# Substitutions in a minibinder against a bacterial polyketide cyclase

The target is a bacterial polyketide cyclase, possibly a single domain of it.

Target sequence: MGSVIREVIVDASPESVWQTIGNFAEGPRLTTPDIFVDCRLVEPDLRQMTFADGKVVHERLIARDEQARRIVWAWEGEEVRHDNTSMQVFAENDGRSRLVWIHDTAPDELCGWLAAAMDQLAPEIRRSLEALD

Starting binder sequence: MEEFFKKMIEEAEKLYEEIKDNKNPEKVRKLKYERAEEVFERLKKELGLEDLSDPDGILFIIIFAAIVAPLRSQ

All structures and binding effects described here, however plausible, are computed predictions rather than measurements.

## The binder's second and third helices

The first variant carries Ile62Phe in the binder's third helix, and computed binding goes down relative to the starting design. A branched aliphatic side chain becomes a larger aromatic one, but neither version is placed reliably on the target, so contacts cannot explain the drop. The starting design remains the current lead.

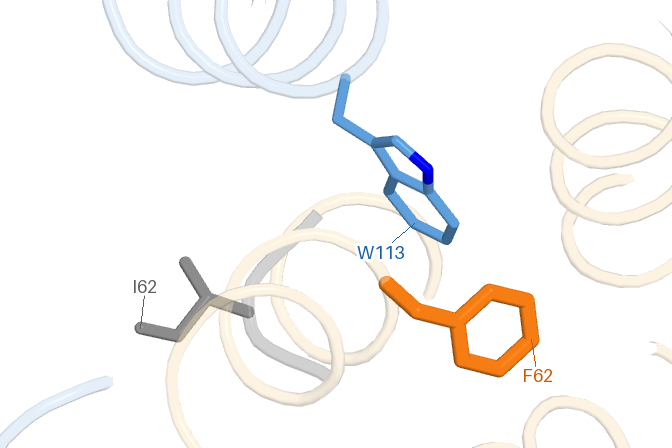
Ile62Phe is shown with target Trp113, the old binder overlaid on the new pose, with the old side chain gray, the new one orange and the target blue. Only one of the repeated predictions is pictured each time, with dashes for its possible hydrogen bonds; the description keeps to bonds found in a majority of the models.

Asp56Asn and Leu59Arg come together, and predicted affinity falls. The pair removes a negative charge from the third helix and replaces a hydrophobic side chain with a positive one. The binding geometry is still uncertain, and neither substitution can be blamed separately.

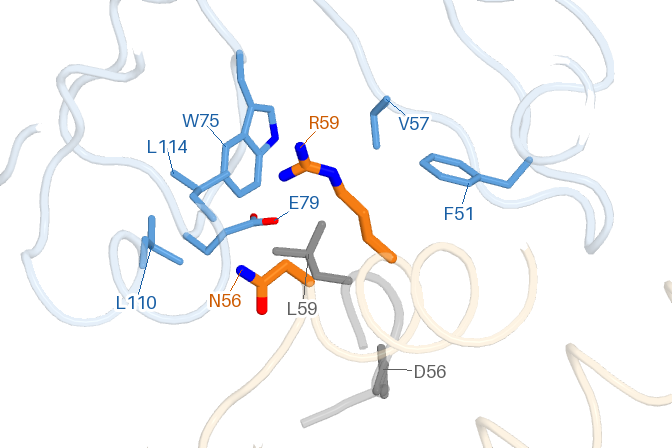
Leu59Arg and Asp56Asn appear with target Phe51, Trp75, Glu79 and Leu110, the old binder superimposed on the new pose.

With Leu59Lys alone, computed binding also goes down. Both variants that put a positive charge at binder position 59 do worse, which suggests a preference for a hydrophobic residue, although there is no dependable pose to confirm this. Leu59 stays.

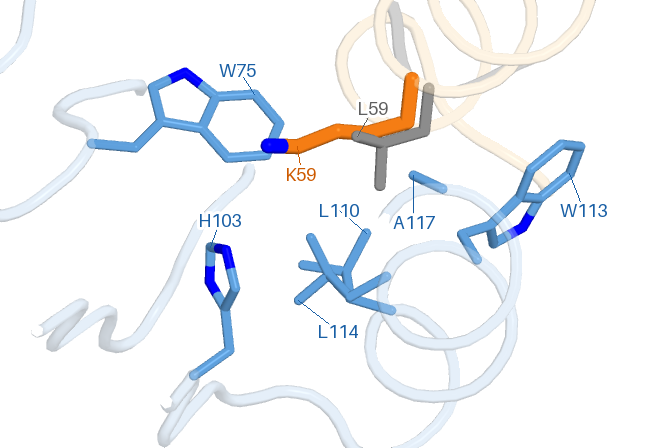
Leu59Lys is drawn among target Trp75, Leu110, Trp113 and Leu114.

Pairing Tyr33Lys in the second helix with Arg72Thr in the third lowers predicted affinity. The binder loses an aromatic ring and moves a positive charge between helices. Its position on the target remains unresolved, as does the cause, and the pair is dropped.

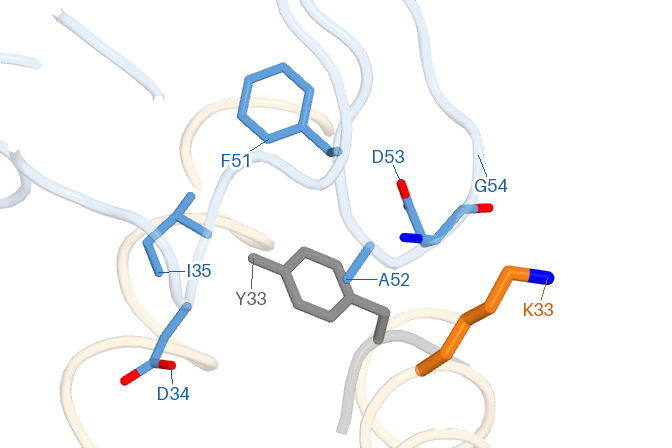
Tyr33Lys is shown with target Asp34, Ile35, Phe51, Ala52 and Asp53.

Pro70Asn, late in the third helix, sends computed binding sharply up. The binder now adopts a well-defined pose, in which Asn70 hydrogen-bonds to the backbone and side chain of target Gln120 and to target Arg127, while resting against target Pro123. Proline lacks a backbone amide hydrogen and tends to disrupt helices, so the gain may reflect both a more regular helix and the new polar contacts. This variant becomes the current lead.

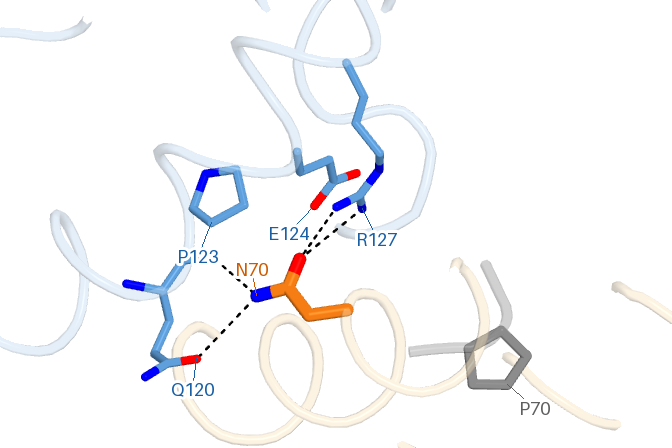
Pro70Asn appears with target Gln120, Pro123, Glu124 and Arg127, the old binder overlaid on the new pose.

## From target Trp75 to target Arg127

The next variant combines Pro55His with Asn70Gly, and predicted affinity falls steeply. In the current lead, binder Pro55 lies against target Trp75, Glu79 and Leu110, whereas the variant has no reliable placement at all. Glycine cannot supply the side-chain hydrogen bonds of Asn70 and favors helices poorly, but the histidine may also contribute. Neither is kept.

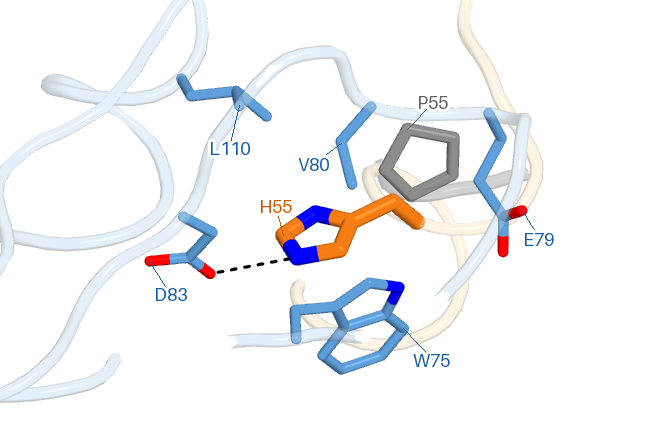
Pro55His is drawn with target Trp75, Glu79, Val80 and Leu110.

Computed binding goes down with Phe60Arg. Both side chains contact target Trp113, but the neighbors rearrange: binder Asp56 loses its hydrogen bond and packing with that tryptophan, while binder Ser53 and Asp54 pick up contacts with it. A flexible, charged side chain is probably a poorer partner for the indole here than a phenyl ring. Phe60 is retained.

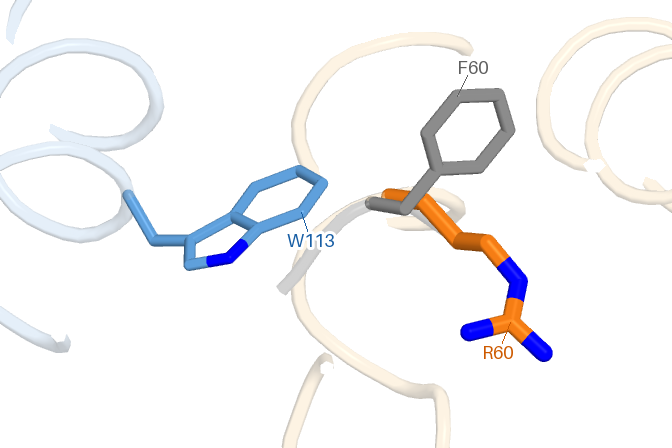
Phe60Arg is shown beside target Trp113.

Asn70Lys brings a large fall in predicted affinity. The lysine only grazes target Gln120, replacing none of the asparagine's hydrogen bonds, and binder Ser73 loses its hold on target Arg127 as well. A long, positive side chain near that arginine seems ill suited to a site where a short, neutral amide can both donate and accept hydrogen bonds.

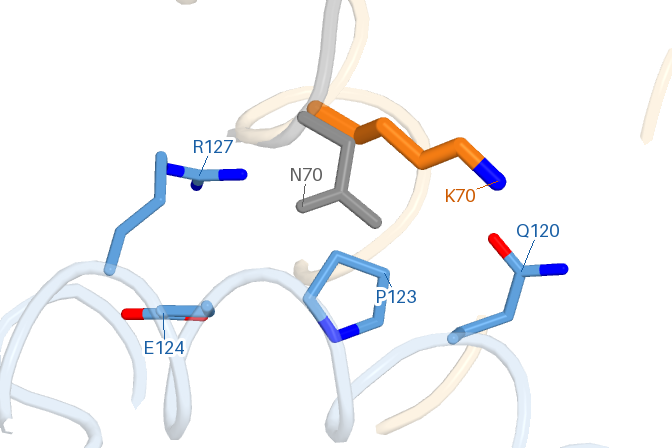
Asn70Lys appears with target Gln120, Pro123, Glu124 and Arg127.

Ile67Phe leaves computed binding about the same. Either residue leans on target Gln120. The binder gains contacts with target Glu79 and Val80 around the start of its third helix, but its Leu59 parts from target Leu110 and its Ile62 from target Ile35. These shifts may cancel, and the current lead keeps Ile67.

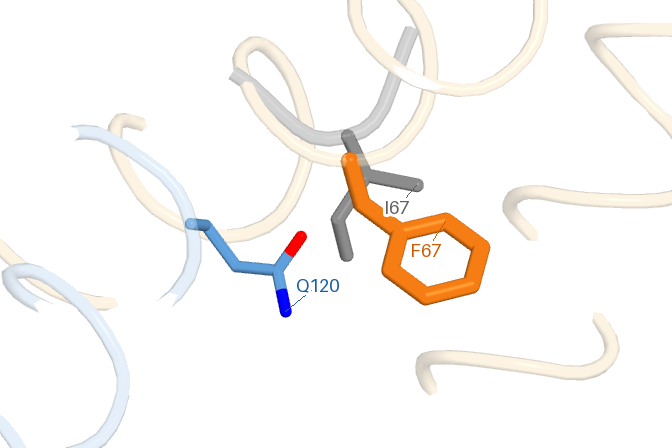
Ile67Phe is drawn next to target Gln120.

When Pro55Val and Ile62Tyr are made together, predicted affinity falls sharply. Val55 keeps the proline's target partners and adds Val80, while Tyr62 keeps target Ile35, Phe51 and Leu121 and adds Phe36. Elsewhere, binder Phe5 loses target Ala116 and binder Leu59 loses target Leu110. A bulky, hydroxyl-bearing ring may fit poorly among these nonpolar residues, but the variant does not separate the two substitutions. The pair is set aside.

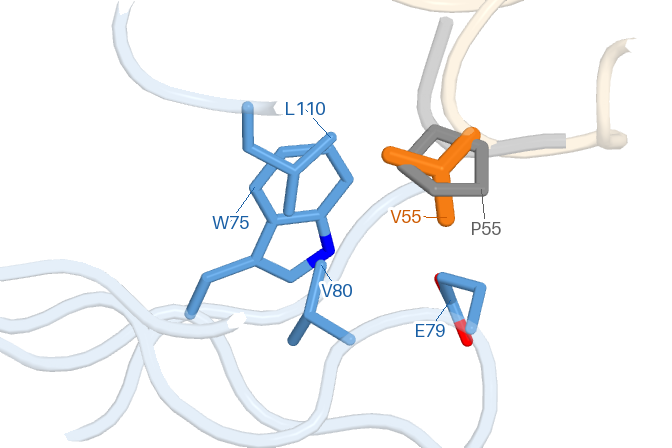
Pro55Val is shown among target Trp75, Glu79, Val80 and Leu110.

Asp56Glu raises predicted affinity. The aspartate touches target Trp113 and hydrogen-bonds to it; the glutamate gives up that bond but lies against both Trp113 and Leu110 of the target. Binder Ile63 also loses its contact with Trp113. Since the charge is unchanged, the extra methylene plausibly helps by reaching further across this hydrophobic surface. Glu56 joins Asn70 in the current lead.

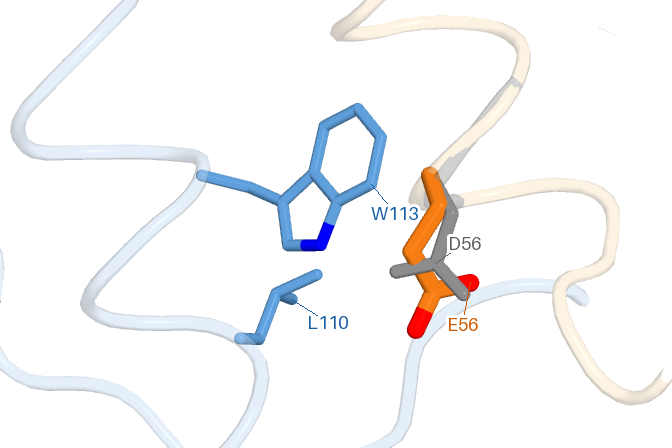
Asp56Glu appears with target Leu110 and Trp113.

With Phe60Leu, computed binding goes down by a wide margin. Leucine hardly reaches target Trp113. Binder Glu56 shifts from target Leu110 and Trp113 to Trp75, and binder Leu59 also loses Leu110, though binder Ser53 and Asp54 gain contacts with Trp113. Taken with the arginine variant, this suggests that position 60 needs the size and flat face of a ring, and that hydrophobicity alone is insufficient.

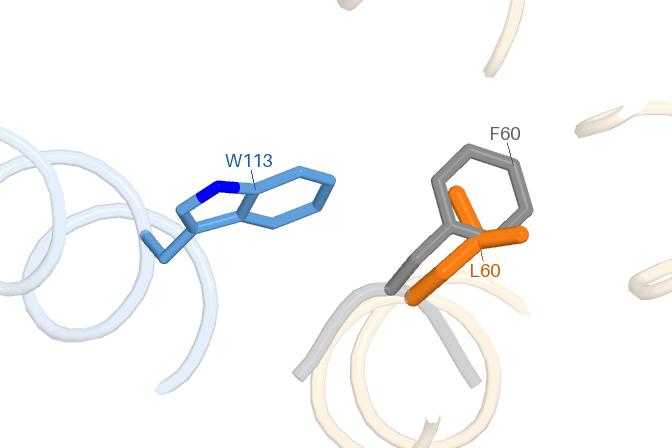
Phe60Leu is drawn beside target Trp113.

Predicted affinity falls with Asn70Trp. The indole makes only glancing contact with target Arg127, the asparagine's hydrogen bonds vanish, and binder Ser73 no longer bonds to that arginine. A new salt bridge from binder Glu37 to target Lys55 apparently does not compensate. Every replacement tried for Asn70 is consistent with a need for its compact amide, and it stays.

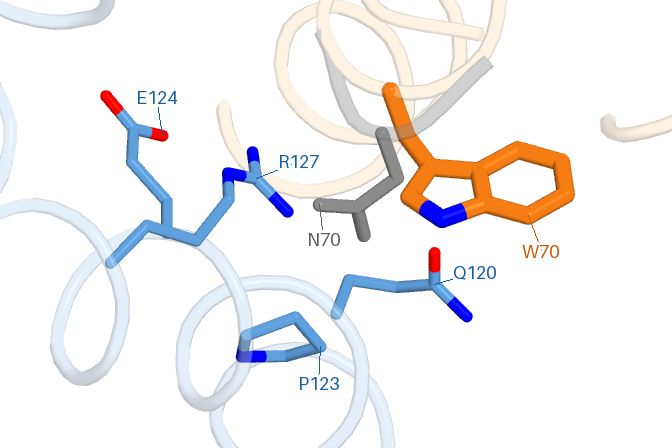
Asn70Trp is shown with target Gln120, Pro123, Glu124 and Arg127.

## The target's loops and the surface around Trp113

Phe5Leu in the binder's first helix, together with Leu52Asp in a binder loop, makes no appreciable difference to computed binding. Phe5 contacts target Gly112, Trp113 and Ala116, whereas Leu5 just brushes Ala116. Leu52 touches target Trp113, but Asp52 finds no lasting partner, and binder Asn70 loses a hydrogen bond to target Gln120. The contacts do not explain why these losses are tolerated. The current lead is unchanged.

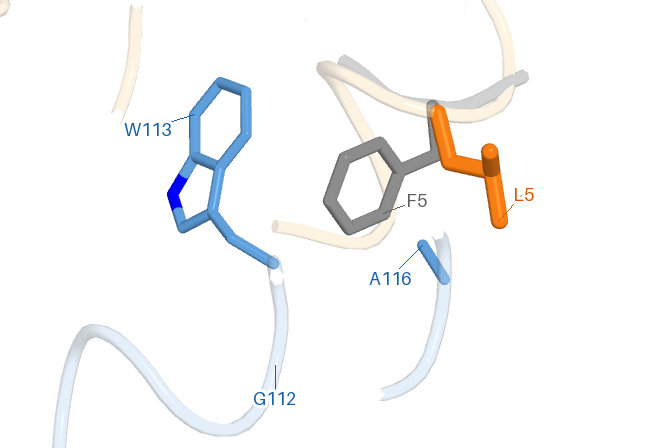
Phe5Leu appears with target Gly112, Trp113 and Ala116.

Tyr33Asp is combined with Pro55Val, and computed binding goes up. Tyr33 rests on target Phe51, Ala52 and Asp53; Asp33 instead hydrogen-bonds to the backbone of Ala52 and Asp53, despite the latter's like charge. Binder Arg29 and Lys32 gain hydrogen bonds to the backbone of target Pro33 and Asp34, respectively. Val55 adds target Trp75 and Val80 to the Glu79 and Leu110 contacts that proline makes in this background.

Either the bonding to exposed loop backbone or the broader hydrophobic contact could account for the gain, and both substitutions enter the current lead. The result also points to Ile62Tyr as the likelier cause of the earlier fall with Val55, though the backgrounds differ.

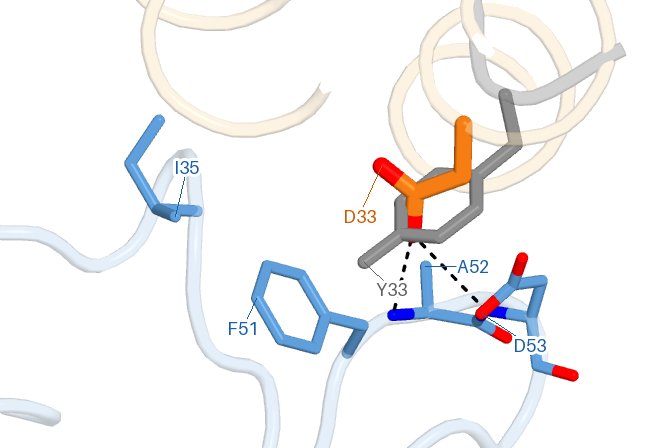
Tyr33Asp is drawn with target Ile35, Phe51, Ala52 and Asp53.

Predicted affinity holds about level with Arg29Ile. The arginine bonds to the backbone of target Pro33 and touches Asp34, while isoleucine nestles against target Asp34, Ile35, Val37 and Ala52. Contacts with target Glu79 also reshuffle. Wider packing may offset the lost hydrogen bond, and Arg29 is kept.

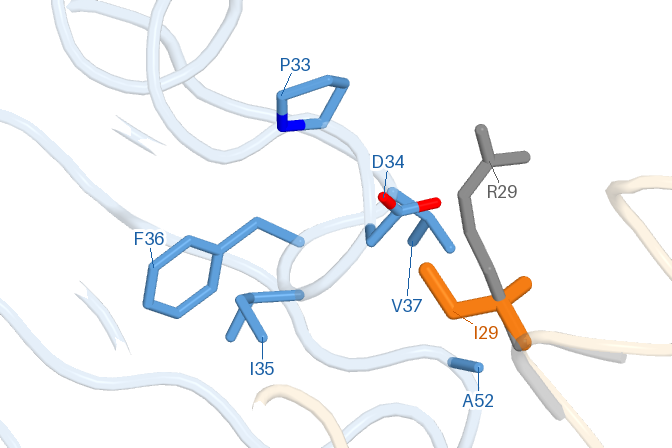
Arg29Ile is shown among target Pro33, Asp34, Ile35, Val37 and Ala52.

After Asp54Glu, computed binding is essentially unchanged. A hydrogen bond from the backbone of binder Asp54 to target Glu79 gives way to simple contact, and binder Val55 loses touch with Glu79. Both acids leave a negative charge near that glutamate, which may be why length matters little here. Asp54 remains.

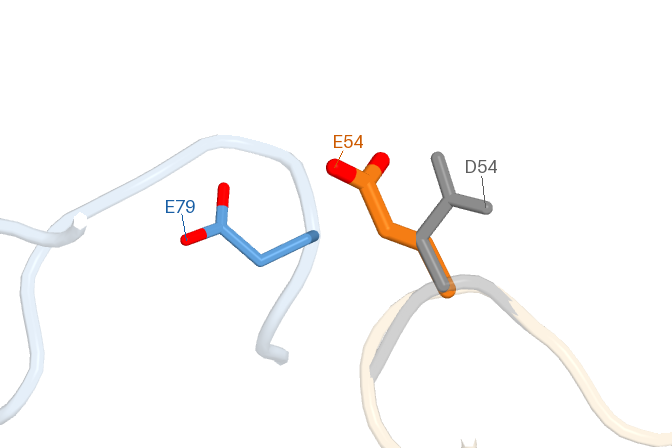
Asp54Glu appears next to target Glu79.

Phe5Leu, now on its own, lowers predicted affinity. In the current lead Phe5 sits against target Trp113, whereas leucine meets target Ala116 instead. Further away, binder Arg29 and Lys32 lose their bonds to the target backbone, and binder Glu37 loses its salt bridge with target Lys55. The ring may help hold this particular pose, but its value seems to depend on context, since the same substitution is tolerated alongside Leu52Asp in the earlier background.

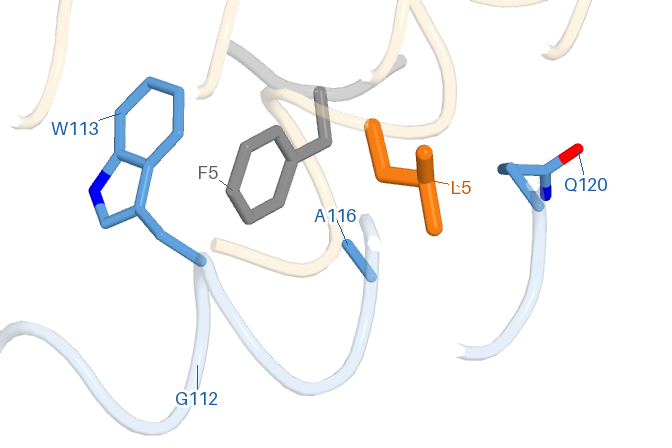
Phe5Leu is drawn with target Gly112, Trp113, Ala116 and Gln120.

Val55Ile keeps computed binding about where it is. Both branched side chains touch target Trp75, Glu79, Val80 and Leu110, so the site appears to accommodate the extra carbon without benefiting from it. Val55 stays.

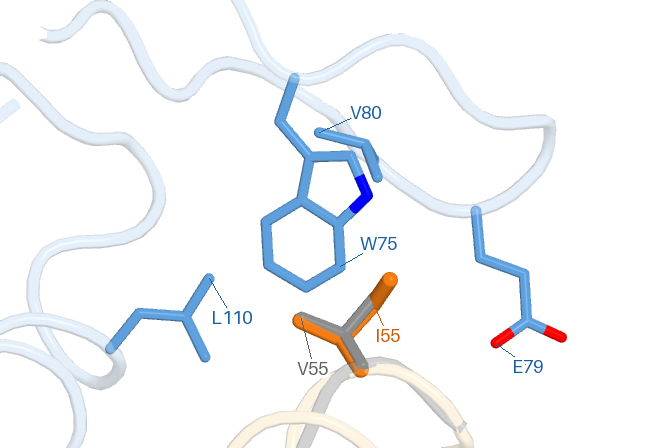
Val55Ile is shown among target Trp75, Glu79, Val80 and Leu110.

## The interface as a whole

The best design overall carries Tyr33Asp, Pro55Val, Asp56Glu and Pro70Asn. Its predicted affinity is far above that of the starting design, and its interface is modelled with confidence.

Final binder sequence: MEEFFKKMIEEAEKLYEEIKDNKNPEKVRKLKDERAEEVFERLKKELGLEDLSDVEGILFIIIFAAIVANLRSQ

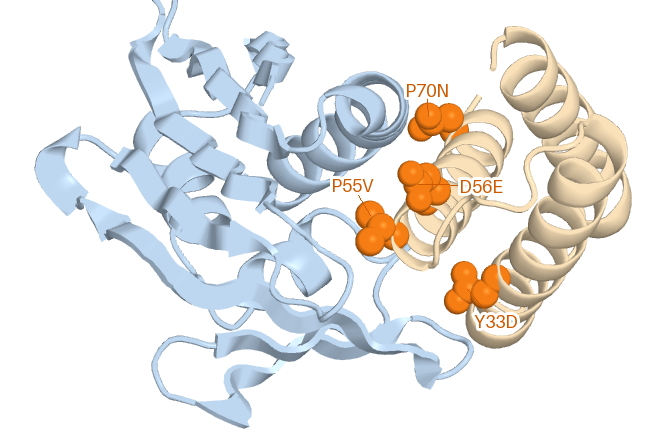
The whole final complex shows the target in pale blue and the binder in pale orange, with side chains that differ from the start as orange spheres.

The predictions favor a binder whose third helix lays a hydrophobic face along the target. Valine or isoleucine suits binder position 55, against target Trp75, Val80 and Leu110. Binder Ile58, Leu59, Ile61, Ile62 and Ile63 extend that face over target residues including Phe51, Leu114, Ala117 and Leu121. Target Trp113 is a hub, best served among the residues tried by phenylalanine at binder position 60, glutamate at 56 and, in the final background, phenylalanine at 5.

Around this core, the predictions favor short polar side chains that make specific hydrogen bonds. The clearest is binder Asn70, which engages target Gln120 and Arg127 with support from binder Ser73. On the second helix, Asp33 bonds to the target's loop backbone, though its benefit is seen only together with Val55. Binder positions 29, 54 and 67 tolerate the alternatives tried.

Computed binding argues against proline, lysine or tryptophan at binder position 70, arginine or leucine at 60, and a positive charge at 59. Glycine at 70 and aromatic rings at 62 also look unfavorable, with less certainty, because that evidence comes from paired substitutions or unresolved poses.